# Designing a minibinder against 2'-deoxynucleoside 5'-phosphate N-hydrolase 1

The binder covers two helical stretches and their neighbouring loops on 2'-deoxynucleoside 5'-phosphate N-hydrolase 1 from a Patescibacteria bacterium. One stretch mixes glycines with hydrophobic residues, and the other carries serines, an arginine and a tyrosine.

Target sequence: MKIFVTHSSDIDVKTDLYDPIRNSDFNAQHEIKLPQEFGKETITKEMIQSQDLIIAESSMPSTGSGIELGWADMYGVPIVNIYKKGSKSSSSMRYVTDVHIEYIDTEDMITKLRDYINNHIIM

Starting binder, 65 residues: SEVERRRRIVEDEVAAYAAEGVGDDDDIFFLFIILFMKYFPEVEGIVVDRDEDGRGAVLRAWSSL

Every structure here is computed, and every outcome comes from comparing predicted interfaces, with nothing measured. Each round makes one or more replacements in the current lead, the best binder so far.

## 1. Leu31 to Phe

Q: How does Leu31 to Phe compare with the starting design in affinity?

A: The predictions match closely, so leucine stays. From the binder's second helix, either side chain rests against target Ser92 and Tyr95. The larger ring finds no new partner.

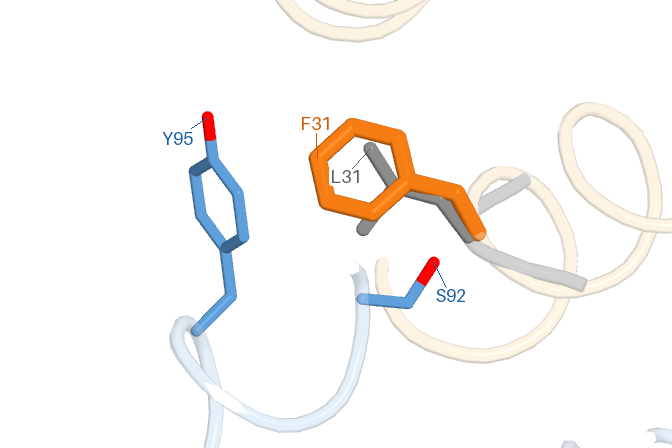
Leu31 to Phe, with the old side chain gray, the new one orange, and target Ser92 and Tyr95 blue. Here and below, any dashes link polar atoms that lie close in one sampled model; the description keeps to bonds found in a majority of the models.

## 2. Asp26 to Glu, Leu31 to Pro, Glu44 to Asn

Q: Do these replacements make a better or worse binder?

A: A far worse one in the prediction, and they are dropped. No reliable pose emerges, so contacts cannot be compared. Proline may disrupt the second helix, but its effect is not isolated.

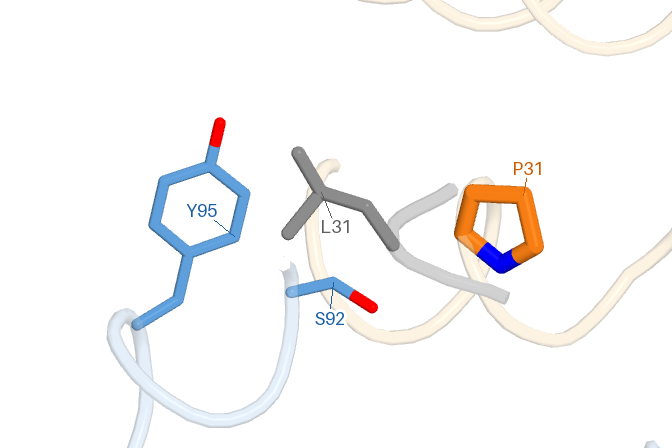
Leu31 to Pro, with target Ser92 and Tyr95.

## 3. Gly54 to Asn

Q: Any binding penalty from Gly54 to Asn?

A: None; predicted binding improves, and Asn54 joins the current lead. Glycine in the binder's third helix only grazes target Thr63. Asparagine supplies a side chain that sits against it, plausibly filling a gap.

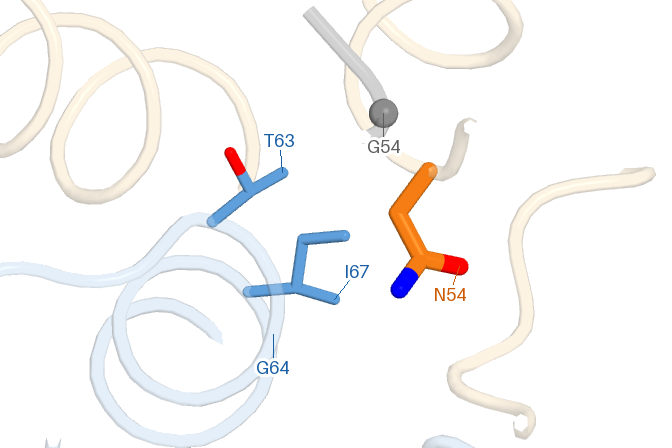
Gly54 to Asn, with target Thr63, Gly64 and Ile67.

## 4. Arg50 to Asp

Q: With Arg50 to Asp, is the complex more or less stable?

A: About equally stable as modelled, so arginine stays. This loop residue loses contact with target Gly39 but keeps target Gln36 and adds a hydrogen bond to it. Its charge seems to matter little.

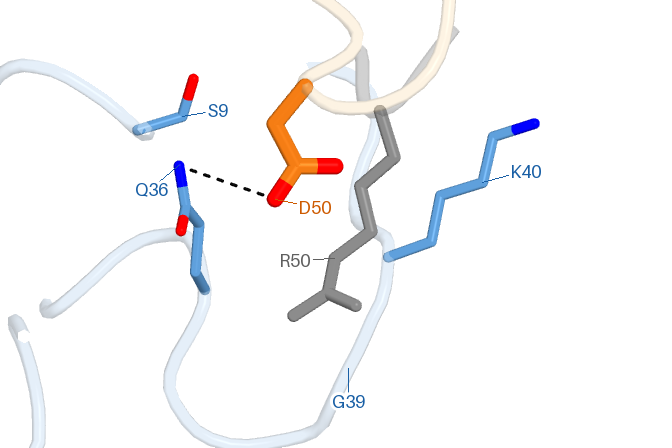
Arg50 to Asp, with target Gln36, Gly39 and Lys40.

## 5. Ile33 to Thr

Q: How does Ile33 to Thr compare with the current lead?

A: It is predicted to bind better and is kept. The smaller second-helix residue still meets target Gly66 and Ile67 but leaves target Thr63, which binder Phe29 now contacts. Less bulk may let the helix settle more favorably.

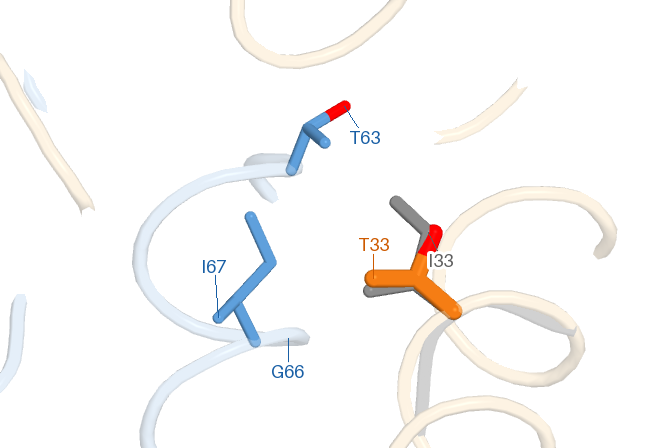
Ile33 to Thr, with target Thr63, Gly66 and Ile67.

## 6. Asp24 to Trp, Asp49 to Trp, Arg50 to Leu

Q: Is the binder better or worse with these loop replacements?

A: Far worse by prediction, and none is kept. Trp24 touches target Pro61 and Lys88 but forfeits the salt bridge to that lysine. Leu50 loses a hydrogen bond to target Gln36, while position 49 still meets target Thr42. The lost polar interactions may be responsible, though no single replacement can be blamed.

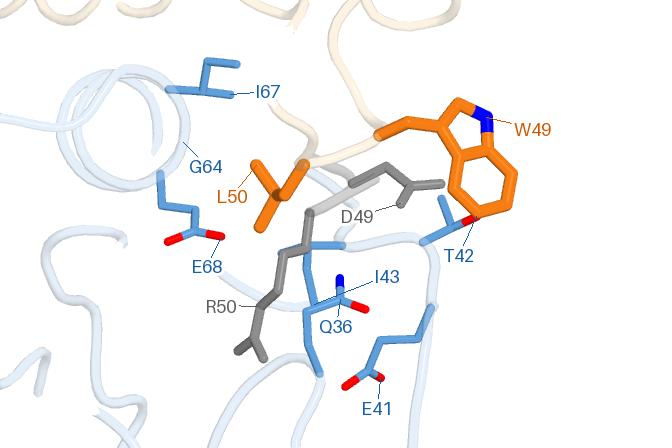
Arg50 to Leu and Asp49 to Trp, with target Gln36 and Thr42.

## 7. Glu20 to Arg, Asp27 to Thr, Ile34 to Phe

Q: Does this combination carry a binding penalty?

A: None is predicted, and no bonus either, so the current lead stands. Position 20 loses its salt bridge to target Arg94, and position 27 its hydrogen bonds to target Ser90 and Ser92. Phe34 leaves target Gly66 but reaches Leu69, Asp73, Tyr95 and Val96, which may offset those losses.

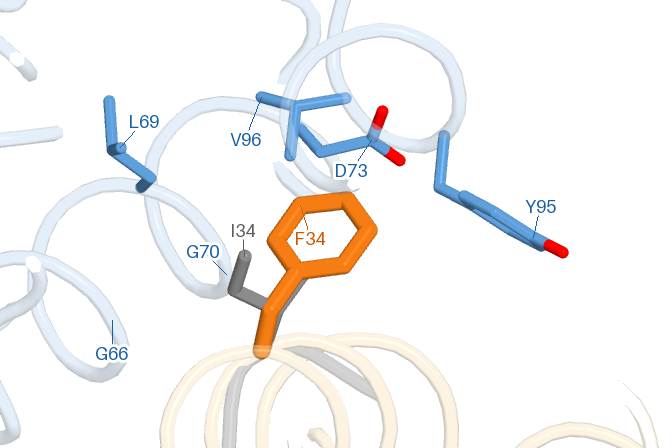
Ile34 to Phe, with target Leu69, Gly70, Asp73, Tyr95 and Val96.

## 8. Val47 to Thr

Q: Does Val47 to Thr make the complex more or less stable?

A: Computed stability is about the same, and the current lead is unchanged. Both similarly shaped residues lie against target Thr42 from a binder loop, and the added hydroxyl makes no hydrogen bond to the target.

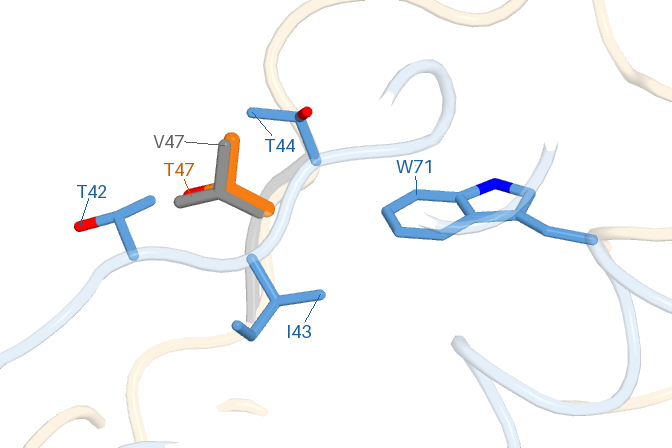
Val47 to Thr, with target Thr42 and Ile43.

## 9. Glu13 to Gln, Ile46 to Tyr, Val47 to Thr

Q: How does this variant's affinity compare with the current lead's?

A: It comes out ahead in the prediction, and all three replacements carry forward. Position 46 moves from target Ile67 to Thr42. Thr47 leaves Thr42 to nestle among target Gly64, Ile67, Glu68 and Trp71, hydrogen bonding to Glu68 and, backbone to backbone, to target Ile43. Binder Asp51 gains a hydrogen bond to the backbone of target Thr63, while position 13 still only brushes target Tyr95.

Since Thr47 alone changes little, the gain probably reflects a loop rearrangement that needs at least one accompanying replacement.

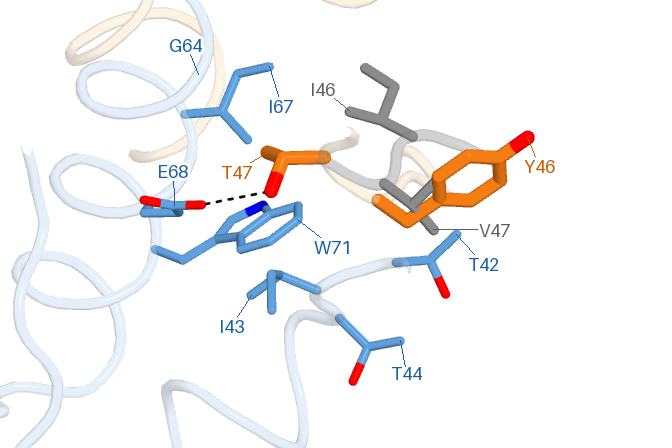
Val47 to Thr and Ile46 to Tyr, with target Thr42, Ile43, Ile67, Glu68 and Trp71.

## 10. Thr47 to Glu

Q: Does Thr47 to Glu give a better or worse binder?

A: A far worse one as modelled, so threonine stays. The hydrogen bonds to target Ile43 and Glu68 disappear, and the new carboxylate sits near Glu68, where the negative charges probably repel.

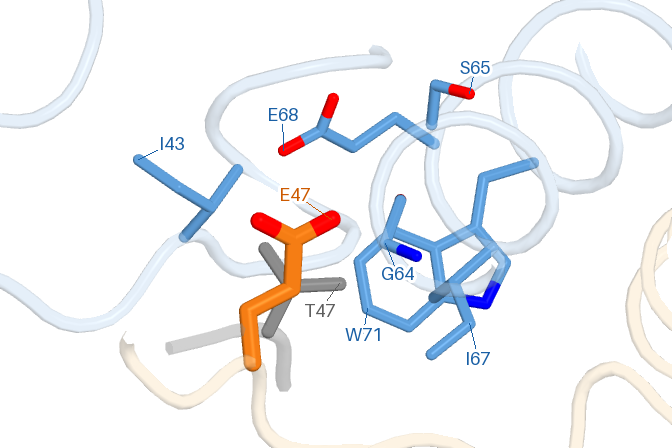
Thr47 to Glu, with target Ile43, Gly64 and Glu68.

## 11. Thr47 to Tyr

Q: Any binding penalty from Thr47 to Tyr?

A: Yes, a penalty is predicted, and tyrosine is dropped. It contacts only target Thr42, giving up threonine's hydrogen bonds and its place against the target helix. The ring is probably too large for that space.

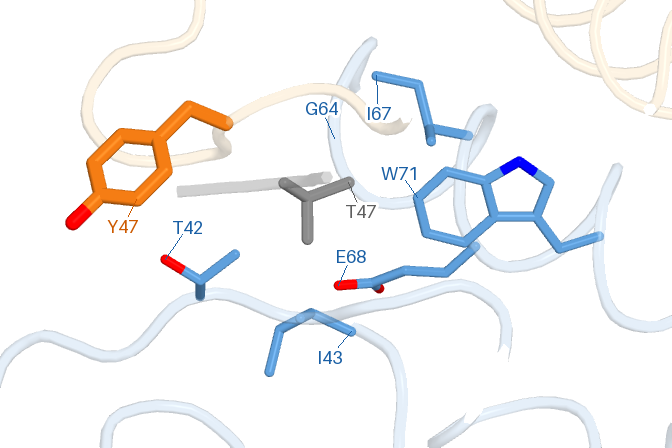
Thr47 to Tyr, with target Thr42, Ile43 and Glu68.

## 12. Tyr17 to Ser

Q: With Tyr17 to Ser, is the complex more or less stable?

A: Less stable by prediction, so tyrosine stays. From the binder's first helix, Tyr17 covers target Ser91, Ser92, Arg94 and Tyr95 and hydrogen bonds to Ser92. Serine keeps a hydroxyl but seems too short, merely grazing Tyr95.

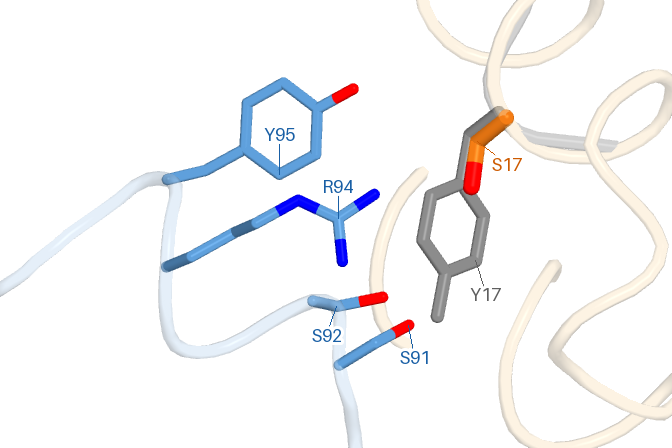
Tyr17 to Ser, with target Ser91, Ser92, Arg94 and Tyr95.

## 13. Asp49 to Trp, Asp51 to Gln, Arg55 to Leu

Q: How does this combination compare with the current lead?

A: Its predicted affinity falls short, and it is discarded. Trp49 retains contact with target Gln36 and Lys40. In the third helix, Gln51 keeps a hydrogen bond to the target backbone at Thr63 but loses the one at Gly64, along with close contact at Ser62 and Thr63. Leu55 scarcely reaches Thr63, where arginine rests. These losses may share responsibility.

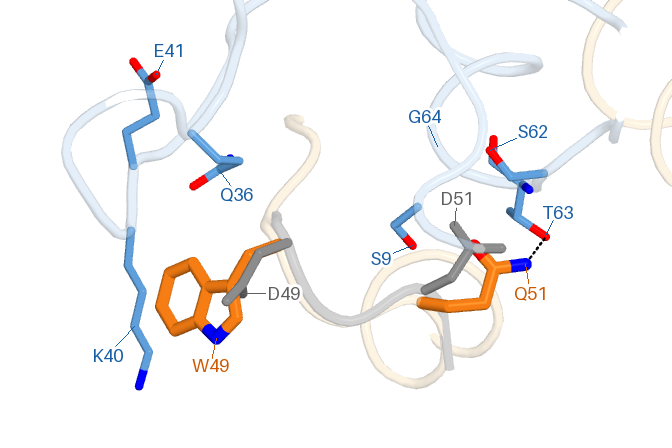
Asp51 to Gln and Asp49 to Trp, with target Gln36, Lys40, Thr63 and Gly64.

## 14. Ile34 to Asn

Q: Is the binder better or worse with Ile34 to Asn?

A: Worse in the prediction, so isoleucine stays, lying against target Gly66. Asparagine hydrogen bonds to that glycine's backbone and touches target Val96, while binder Val58 loses target Thr63. The contacts alone do not explain the result; burying a polar amide may cost more than its bond returns.

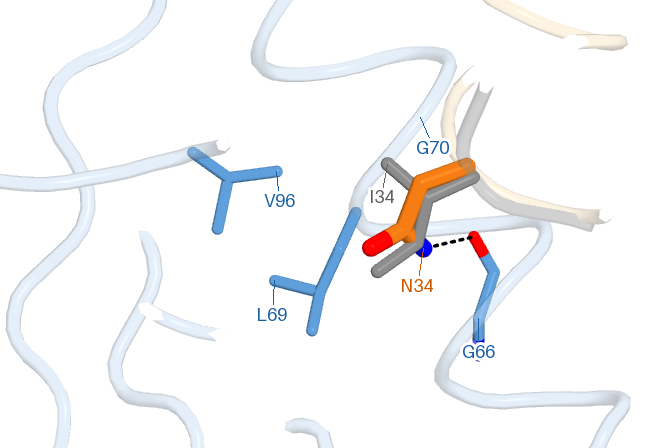
Ile34 to Asn, with target Gly66 and Val96.

## 15. Asp51 to Lys

Q: Does Asp51 to Lys carry a binding penalty?

A: Yes, a large predicted one, and aspartate stays. Lysine forms a salt bridge with target Asp10 but abandons the backbone of target Thr63 and Gly64. These residues begin a helix, where exposed NH groups probably suit a carboxylate. Binder Thr47 also loses its backbone bond to target Ile43.

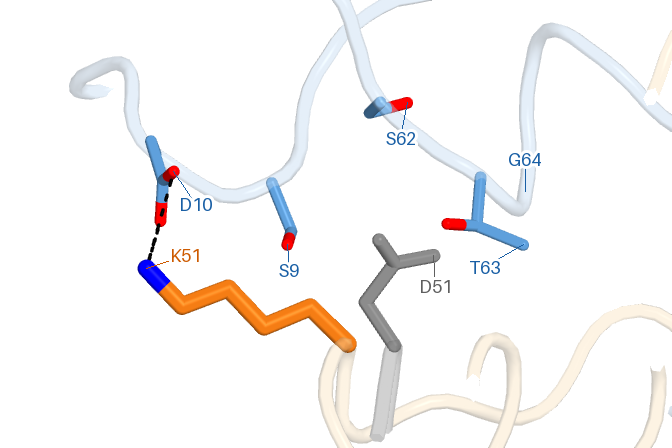
Asp51 to Lys, with target Asp10, Thr63 and Gly64.

## 16. Tyr17 to Leu

Q: Does Tyr17 to Leu leave the complex more or less stable?

A: Less stable as computed, so leucine is dropped. It only skims tyrosine's target partners and makes no hydrogen bond to Ser92. Together with the serine result, this suggests that the position benefits from a long aromatic side chain with a polar tip.

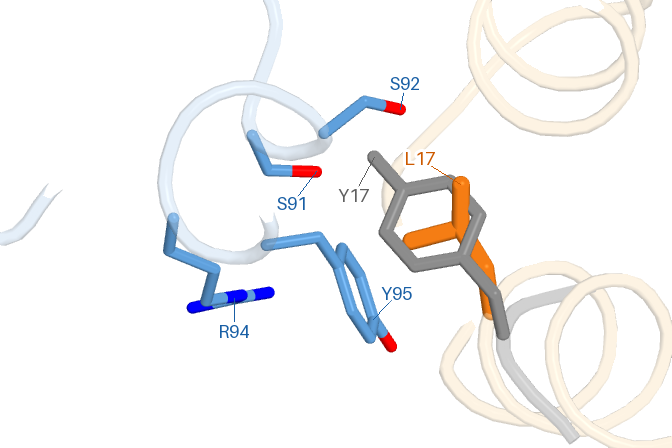
Tyr17 to Leu, with target Ser91, Ser92, Arg94 and Tyr95.

## 17. Lys38 to Glu

Q: How does Lys38 to Glu compare with the current lead in affinity?

A: The predictions match closely, and lysine stays. This second-helix residue trades a salt bridge with target Asp73 for a like charge beside it. The contacts do not explain why that is tolerated.

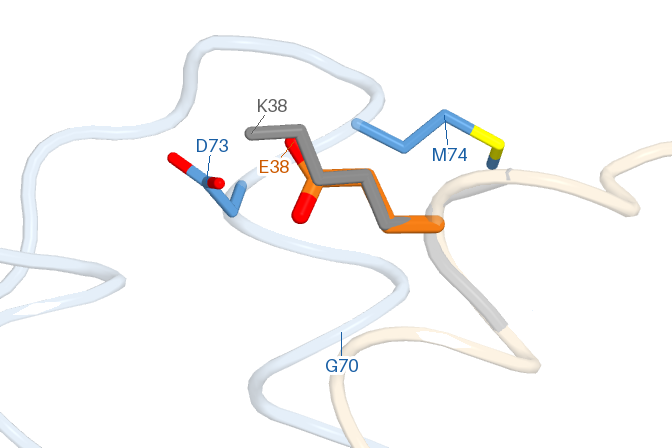
Lys38 to Glu, with target Gly70, Asp73 and Met74.

## The best design

The lead from round 9 is the best overall, predicted to bind far better than the start. It carries Glu13 to Gln, Ile33 to Thr, Ile46 to Tyr, Val47 to Thr and Gly54 to Asn.

Final sequence: SEVERRRRIVEDQVAAYAAEGVGDDDDIFFLFTILFMKYFPEVEGYTVDRDEDNRGAVLRAWSSL

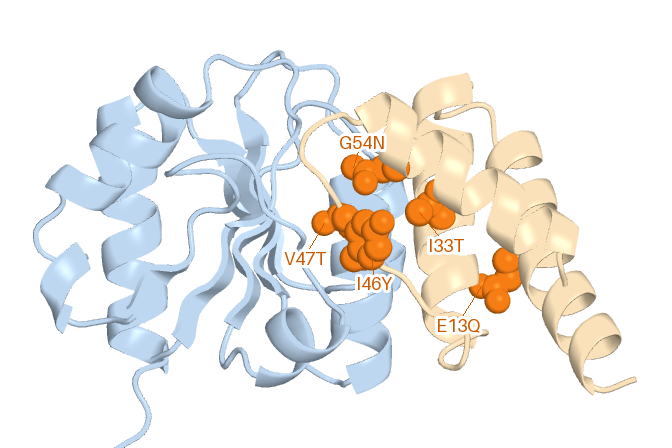
The final complex, with the target pale blue, the binder pale orange, and side chains that differ from the start as orange spheres.

## What this target wants from a binder

The predictions favor a largely nonpolar helix face over target Gly66, Ile67 and Gly70. Binder Phe30 and Met37, never varied, contribute broad contact. Position 33 does better with the smaller threonine, and position 34 with isoleucine than with asparagine. Nearby, position 17 favors tyrosine, which reaches and hydrogen bonds to target Ser92.

Around target Thr63 and Gly64, the predictions favor aspartate at binder position 51 to accept backbone hydrogen bonds, and asparagine over glycine at 54. In a binder carrying Gln13 and Tyr46, position 47 favors a compact threonine that bonds to target Glu68.

The predictions argue against negative charge or a large ring at 47, lysine at 51 and shorter side chains at 17. Proline at 31 and hydrophobic replacements of the charged loop residues also look risky, though they appear only in combinations. Reversing the charge at 38 or 50 makes little predicted difference.